# Mutating a nanobody against a bacterial YdhG-like protein

Target, a YdhG-like domain-containing protein (possibly one domain of it): MEAFDDIHARLRAVMLDNAPGQVVGKDEAGDLVVRTAAVDPKTGQPGWFGTVTIKKSYVAYHLMPLYTDAALSESVSPALAKRRQGKTCFNFKAVDEALFGELALLTRRAAGL

Starting nanobody: QVQLQESGGGLVQAGGSLRLSCAASGNLSSFARTGWYRQAPGKEREFVASIYRDGFTVYADSVKGRFTISRDNAKNTVYLQMNSLKPEDTAVYYCAVRQILSPGGFGFYEYWGQGTQVTVSS

This is the structural model for those sequences.
Amino acid sequence: MEAFDDIHARLRAVMLDNAPGQVVGKDEAGDLVVRTAAVDPKTGQPGWFGTVTIKKSYVAYHLMPLYTDAALSESVSPALAKRRQGKTCFNFKAVDEALFGELALLTRRAAGL
Amino acid sequence: QVQLQESGGGLVQAGGSLRLSCAASGNLSSFARTGWYRQAPGKEREFVASIYRDGFTVYADSVKGRFTISRDNAKNTVYLQMNSLKPEDTAVYYCAVRQILSPGGFGFYEYWGQGTQVTVSS
């Protein structure tokens, strides 16, 4: 949908602008994948940092550090938590400047900025 | 390698206060976050408080308003001021840091102290 393209473009910018040290693994229409610069010693491959993907009924913003960082997870506001699905994902059907600003800060902290 | 040394634990009566210190061998300003965790016997380790590189602090709900995390980058030391202590705060307290590989992932390297016992008697 045209609205989801705009949401995706905005969230793609949030991810890329706030994780400058990470590595873009995929950047296609409606599908951004960002990997860690660090290599996971168990797999020999870069880890997963986050994704921004257009789904059928929303745009999904995934931030993998939320899976292992309890402090980061605890910092998610009640308003942003309403968009949360599982541990690492936030789903959006509309642009929300305040929540996207919060995601920017969350992403910077996840990246160690 | 980063080494962490906790101090300041001990026995204290309910309502009392303790201040924990965590001295780091590395430069604290180079870590993504420094935090305190605790583990009571028979329970999983749980998050207590963290301070991020940008100075933002996060607390577990169970300690909000009673505990304060702070750091002194010049001394490479992080503190946990614990006020209004309760028997349920009894645990081994661990300091931990998440190191960012340059300009790296979300901290595949975490370094942990050996822990300091805090016992709160009623």

Let me begin with the site, numbering each chain sequentially rather than by an antibody scheme. The target offered helical residues Ala71, Leu72, Glu74, Ser75 and Arg109, with Asp69 and Gly112 in adjoining loops. The nanobody met them with its three binding loops, CDR1, CDR2 and CDR3, and some framework.

All the structures and effects were computed, and none was confirmed by experiment. Each candidate was built from the current lead and compared with it.

## p.Tyr52Asp

Following p.Tyr52Asp, the binder was predicted to bind less tightly. In CDR2, Tyr52 had rested against the target's Ala71, Leu72 and Arg109, hydrogen-bonding to Asp69 and the Leu72 backbone. The candidate could not be placed reliably, but aspartate presumably removed that nonpolar cover and brought negative charge near Asp69. The starting design remained the lead.

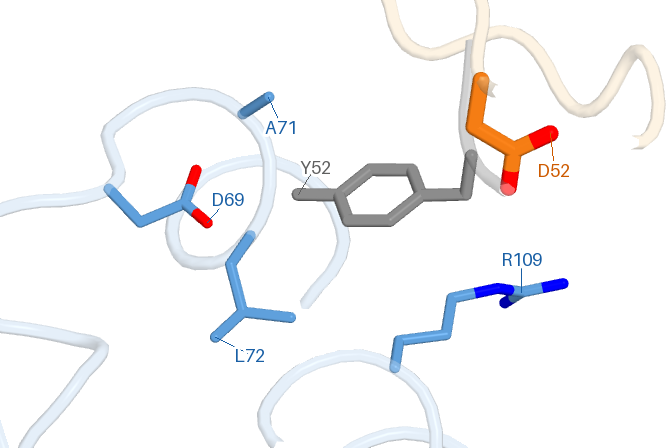
Here is p.Tyr52Asp by target Asp69, Ala71, Leu72 and Arg109, with old side chains gray, new ones orange and target residues blue. These views use one predicted model apiece and draw its polar contacts as dashes; the text follows the consensus of the predictions, so the two can differ.

## p.Arg53Lys

The predicted effect of p.Arg53Lys on binding was favorable. Arginine at this CDR2 position had hydrogen-bonded to the backbone of target Gly112. Lysine kept that bond and, as the pose shifted, also settled against Gly112. Its slimmer tip may have fitted the end of the target chain better. This became the current lead.

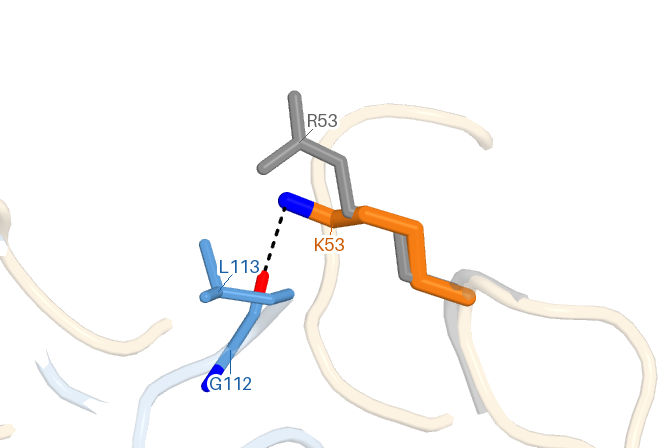
This shows p.Arg53Lys by target Gly112 and Leu113.

## p.Ile100Arg and p.Phe106Tyr

In sum, p.Ile100Arg with p.Phe106Tyr was a neutral change in predicted binding. In CDR3, Ile100 had touched target Ala111 and Gly112; arginine stayed against Gly112 and hydrogen-bonded to the Ala111 backbone. Phe106 had only grazed target residues 38 to 40, whereas tyrosine lay against Thr36.

The pose moved, however, and binder Tyr52 lost its hold on Ala71 and the Leu72 backbone. Gains and losses perhaps cancelled, and neither mutation was kept.

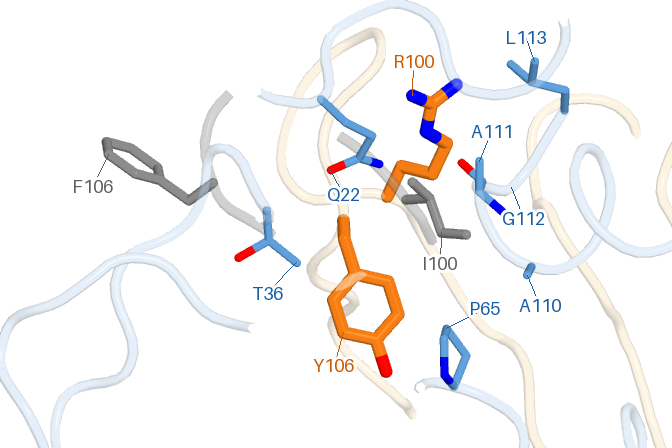
With the old binder laid onto the new pose, p.Ile100Arg and p.Phe106Tyr appear by target Thr36, Ala111 and Gly112.

## p.Tyr52Pro and p.Gly104Lys

With p.Tyr52Pro and p.Gly104Lys installed, the candidate was modelled as a far inferior binder, without a dependable pose. Proline removed the ring covering target Ala71, Leu72 and Arg109 and constrained the CDR2 backbone. Gly104, in CDR3, had made no consistent contact. I would suspect the proline, although the lysine could have contributed. Both were dropped.

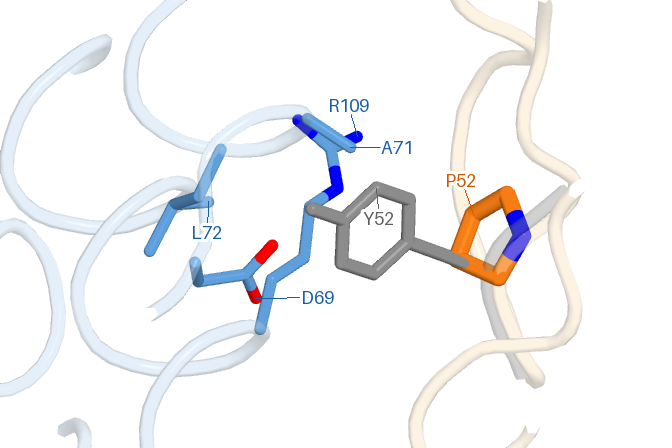
Laid onto the earlier pose, p.Tyr52Pro appears by target Asp69, Ala71, Leu72 and Arg109.

## p.Tyr52Leu and p.Phe56Met

Carrying p.Tyr52Leu and p.Phe56Met, the binder was expected to bind much less readily. Both original CDR2 rings had leaned on target Arg109, with Phe56 also reaching Ser75. The replacements were hydrophobic, yet no credible pose emerged. Flat aromatic faces may suit that arginine better than aliphatic chains do, though we could not separate the mutations. The lead stood.

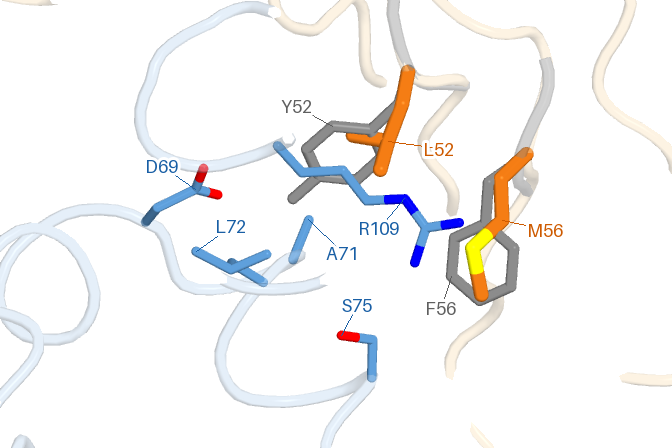
Laid onto the earlier pose, p.Tyr52Leu and p.Phe56Met appear by target Leu72, Ser75 and Arg109.

## p.Tyr52Phe and p.Gly105Ala

Introducing p.Tyr52Phe and p.Gly105Ala raised predicted binding substantially. Phenylalanine gave up tyrosine's hydrogen bonds but, in a shifted pose, still covered target Ala71, Leu72 and Arg109 and now reached Ser75. In CDR3, position 105 exchanged faint contact with target Ala38 and Val39 for faint contact with Trp48, Met64 and Thr68.

So the hydroxyl appeared dispensable. Either a better-seated ring or a stiffer CDR3 could explain the gain, and both mutations entered the current lead.

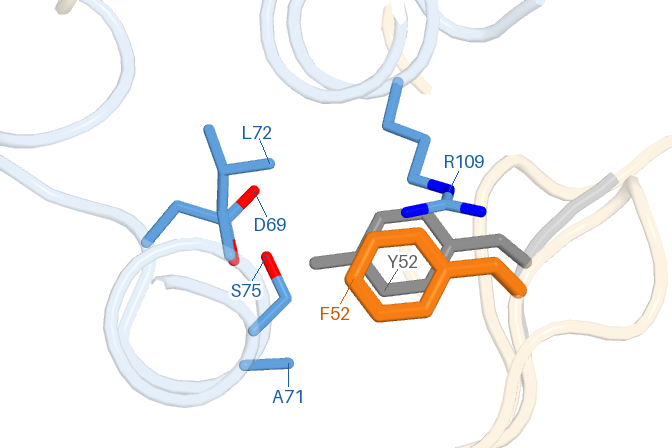
This shows p.Tyr52Phe by target Asp69, Ala71, Leu72, Ser75 and Arg109.

## p.Asp54Trp

Following p.Asp54Trp, the binder was predicted to bind far less tightly. Asp54, in CDR2, had formed a salt bridge with target Arg109, and the tryptophan candidate had no trustworthy placement. Losing the charge partner, adding so much bulk, or both probably explained it. The aspartate stayed.

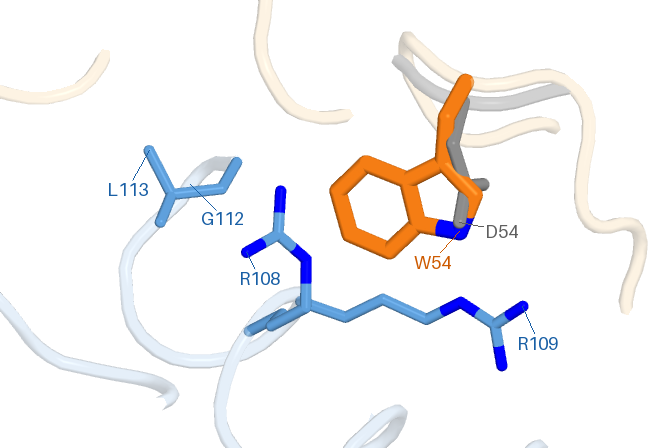
Laid onto the earlier pose, p.Asp54Trp appears by target Arg108, Arg109, Gly112 and Leu113.

## p.Pro103Arg and p.Phe106Tyr

The computed effect of p.Pro103Arg with p.Phe106Tyr on binding was neutral. Pro103 had brushed target Gln22 and Thr36, and arginine merely brushed Ala38. Phe106 had lain along target residues 38 to 41 and Gly47, while tyrosine only skimmed Thr36 and Asp40.

The pose shifted, and binder Arg98 gained a hydrogen bond to Thr68. Either that compensated, or this part of CDR3 contributed little. Neither mutation was retained.

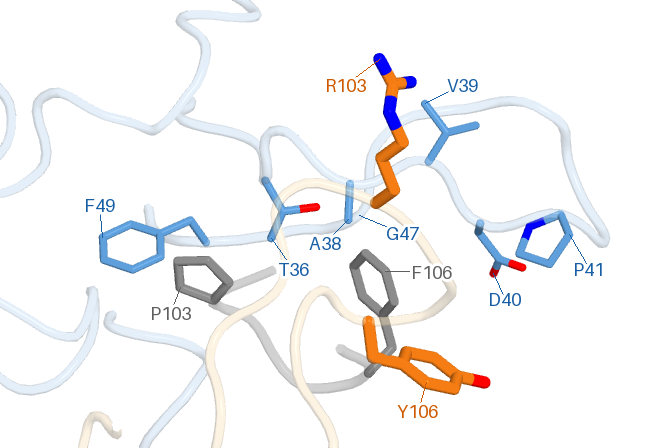
This shows p.Pro103Arg and p.Phe106Tyr by target Thr36, Ala38, Val39, Asp40 and Pro41.

## p.Gly104Ser and p.Phe108Thr

The verdict on p.Gly104Ser with p.Phe108Thr was an improvement in predicted binding. Gly104 had hovered near target Thr36; serine made firmer contact with it, as did the neighboring Pro103. Binder Phe108 had rested on target Thr68, whereas threonine made no lasting contact.

Small polar side chains may have let CDR3 settle toward Thr36, but neither mutation could claim the credit alone. The pair joined the current lead.

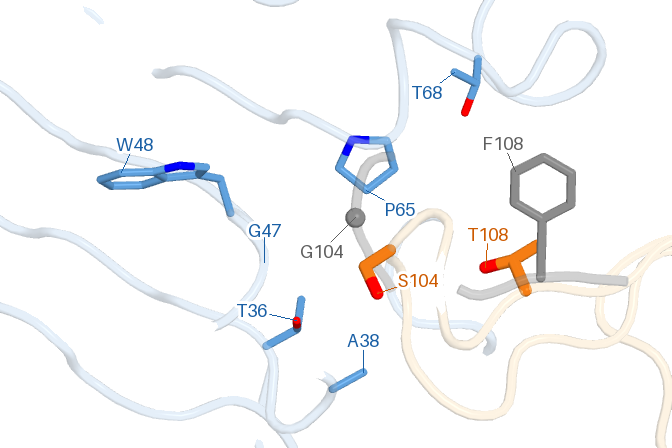
This shows p.Gly104Ser and p.Phe108Thr by target Thr36, Pro65 and Thr68.

## p.Ile100Tyr

With p.Ile100Tyr installed, the candidate was predicted to be a much poorer binder. Isoleucine had touched target Gly112. Tyrosine spread across Ala110, Ala111 and Gly112 and hydrogen-bonded to the Ala110 backbone, which sounds attractive.

But the pose moved. Binder Arg33 lost its bond to the Arg109 backbone, Arg98 lost its packing against Asp69, and Asp61 approached the target's like-charged Glu74. The ring apparently gained local contact at the wider interface's expense, and it was discarded.

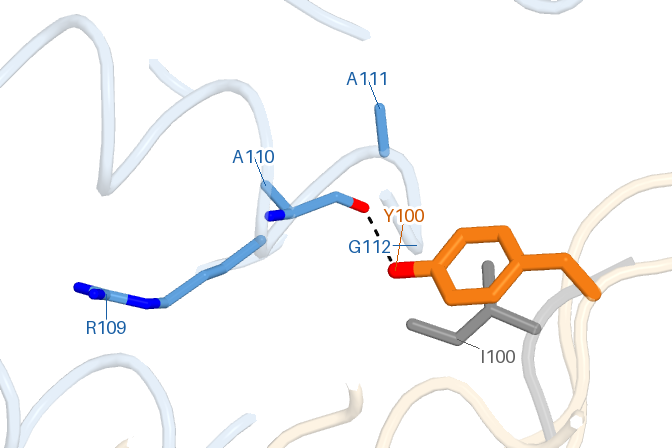
This shows p.Ile100Tyr by target Arg109, Ala110, Ala111 and Gly112.

## p.Lys53Ser

Bearing p.Lys53Ser, the binder was expected to bind far less readily. Lysine had hydrogen-bonded to the backbone of target Gly112 and lain against Leu113; serine bonded only to the Leu113 backbone. The pose shifted, loosening binder Arg98 from Asp69 and Pro103 from Gln22 and Thr36. Length and positive charge probably both helped near the target's C-terminus, so lysine remained.

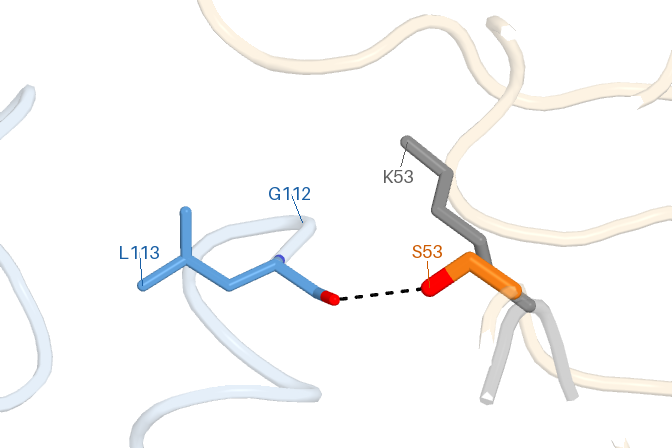
This shows p.Lys53Ser by target Gly112 and Leu113.

## p.Val58Lys

Introducing p.Val58Lys lowered predicted binding. Val58, in CDR2, had sat against target Glu74 and Ser75. You might expect lysine to pair with the glutamate, but it touched Glu74 without a salt bridge and lost Ser75. The binder's framework Phe47 also came away from Ala71 and Glu74. Compact valine seemed the better fit against this helix, and it stayed.

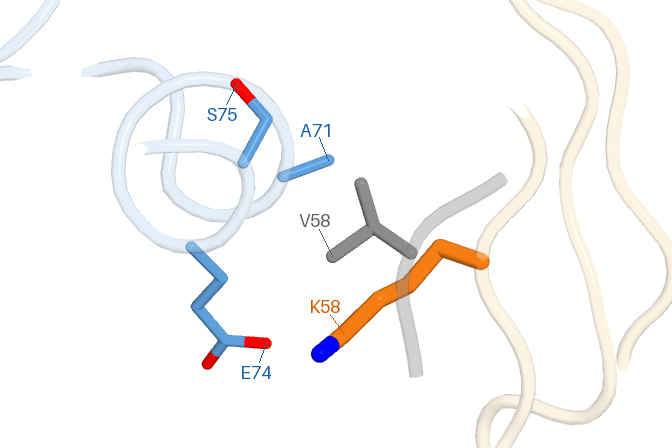
This shows p.Val58Lys by target Ala71, Glu74 and Ser75.

## p.Phe52Lys and p.Val58Tyr

Following p.Phe52Lys and p.Val58Tyr, predicted binding was far weaker, and the pose was uncertain. Lysine replaced the ring over target Ala71 and Leu72, putting positive charge where Arg109 had been. Tyrosine added bulk where valine had met Glu74 and Ser75. Either could have disrupted the fit, and neither went forward.

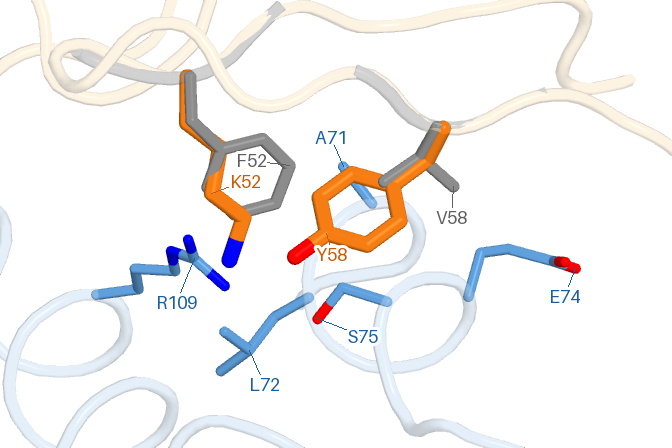
Laid onto the earlier pose, p.Phe52Lys and p.Val58Tyr appear by target Ala71, Leu72, Glu74, Ser75 and Arg109.

## p.Phe52Tyr and p.Lys53Thr

The modelled effect of p.Phe52Tyr with p.Lys53Thr on binding was strongly detrimental, leaving no convincing pose. Tyrosine restored the hydroxyl to the ring facing target Ala71, Leu72 and Arg109, while threonine replaced the lysine that reached Gly112 and Leu113. Earlier leads had accommodated tyrosine, and serine at 53 had fared badly, so I would suspect the threonine, without clearing the tyrosine. The lead was unchanged.

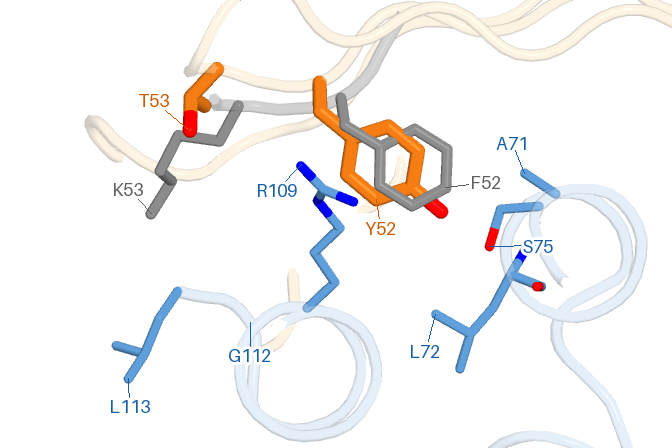
This shows p.Phe52Tyr and p.Lys53Thr by target Leu72, Arg109, Gly112 and Leu113.

## p.Arg33Lys

Overall, p.Arg33Lys was a large setback for predicted binding. In CDR1, Arg33 had formed a salt bridge with target Asp69 and hydrogen-bonded to the Arg109 backbone. Lysine kept only the salt bridge. As the pose shifted, binder Lys53 lost its bond to Gly112 and Arg98 its packing against Asp69. Charge alone was apparently not enough, and the mutation was rejected.

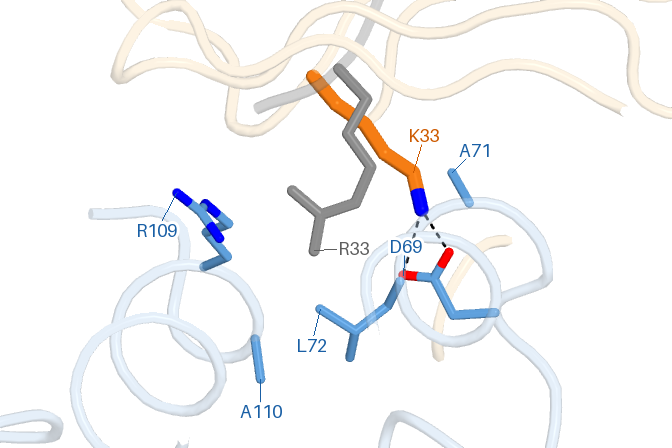
This shows p.Arg33Lys by target Asp69, Ala71, Leu72 and Arg109.

## p.Arg33His

With p.Arg33His installed, the candidate was predicted to be a superior binder. Histidine gave up both the salt bridge and the Arg109 backbone bond, so neither was essential. Instead it hydrogen-bonded to target Asp69 and nestled against Asp69 and Ala71. Binder Phe52 regained Ser75, and Ile100 reached Ala111. A compact polar ring seemed to fit here better than either long chain, and this became the current lead.

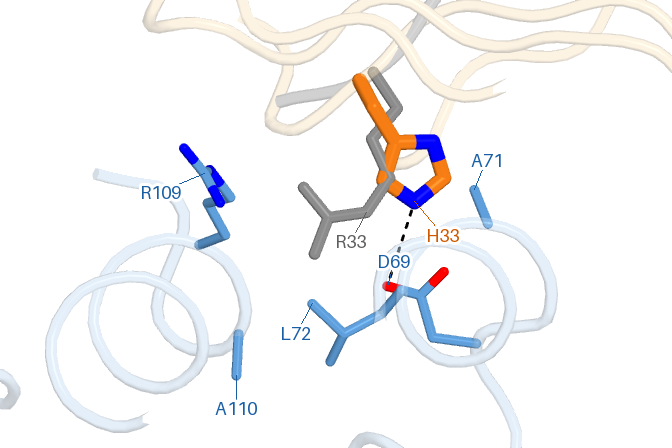
This shows p.Arg33His by target Asp69, Ala71, Leu72 and Arg109.

## p.Ile100Pro

Given p.Ile100Pro, the binder was expected to bind about as before. Isoleucine had rested on target Ala111 and Gly112, which proline only grazed, while binder Arg98 gained a hydrogen bond to the Thr68 backbone. Close packing here seemed to matter less than leaving the pose undisturbed. The lead kept isoleucine.

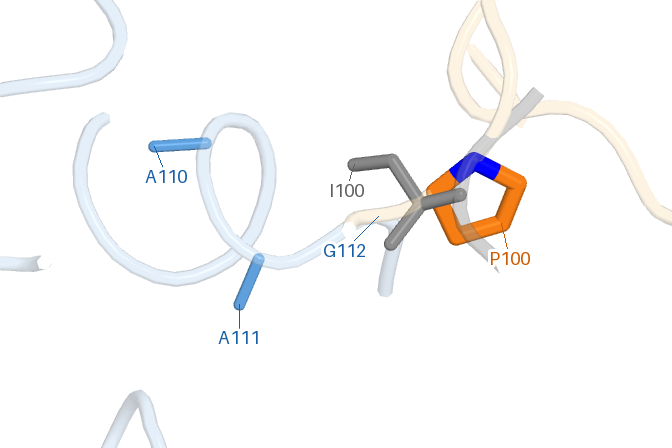
This shows p.Ile100Pro by target Ala110, Ala111 and Gly112.

## p.Ser50Arg

Introducing p.Ser50Arg sharply lowered predicted binding. Ser50, in CDR2, had only slight contact with target Ala71. Arginine formed a salt bridge with Asp69, but binder His33 lost its hydrogen bond to Asp69 and its packing against Asp69 and Ala71. Binder Asp61 also approached Glu74. The arginine apparently displaced a better partner, and it was not kept.

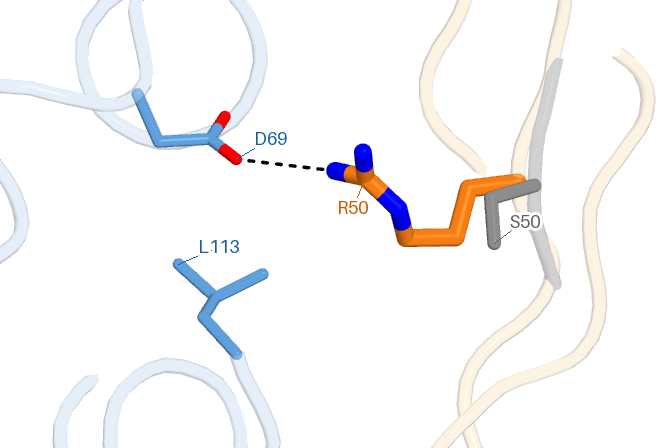
With the old binder laid onto the new pose, p.Ser50Arg appears with target Asp69 and Leu113.

## The final design

The best design carried p.Arg33His, p.Tyr52Phe, p.Arg53Lys, p.Gly104Ser, p.Gly105Ala and p.Phe108Thr. It had a confidently modelled interface and was predicted to bind far better than the starting nanobody.

Final sequence: QVQLQESGGGLVQAGGSLRLSCAASGNLSSFAHTGWYRQAPGKEREFVASIFKDGFTVYADSVKGRFTISRDNAKNTVYLQMNSLKPEDTAVYYCAVRQILSPSAFGTYEYWGQGTQVTVSS

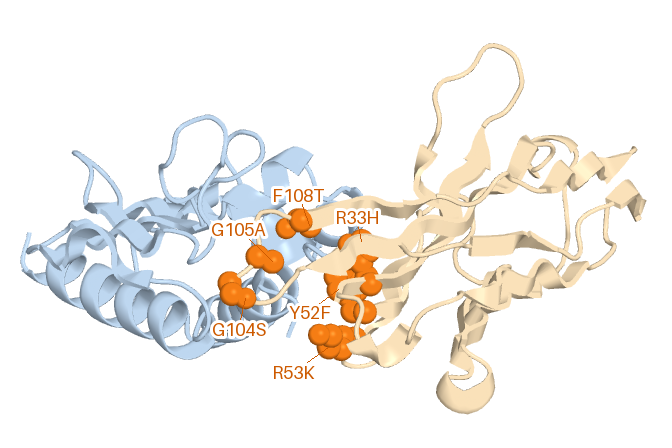
The whole final complex shows the target in pale blue, the binder in pale orange and the side chains that differ from the start as orange spheres.

## What this target wanted from a binder

Let me leave you with what the predictions favored. Across the target's Ala71, Leu72, Ser75 and Arg109, they favored an aromatic ring at binder position 52, phenylalanine in the best design, with Phe56 alongside and Asp54 pairing with Arg109. At target Asp69, they favored histidine at 33, accompanied by Arg98's salt bridge. At Gly112 and Leu113, they preferred a long basic side chain at 53, lysine over arginine. Against Glu74, compact Val58 worked beside Phe47. CDR3 was more forgiving at 103 and 106, and accepted isoleucine or proline at 100.

The predictions disfavored every candidate lacking an aromatic ring at 52, as well as short side chains at 53, tryptophan at 54, tyrosine at 100, lysine at 33 or 58, and arginine at 50. A new hydrogen bond or salt bridge did not pay when it came at the cost of the surrounding fit.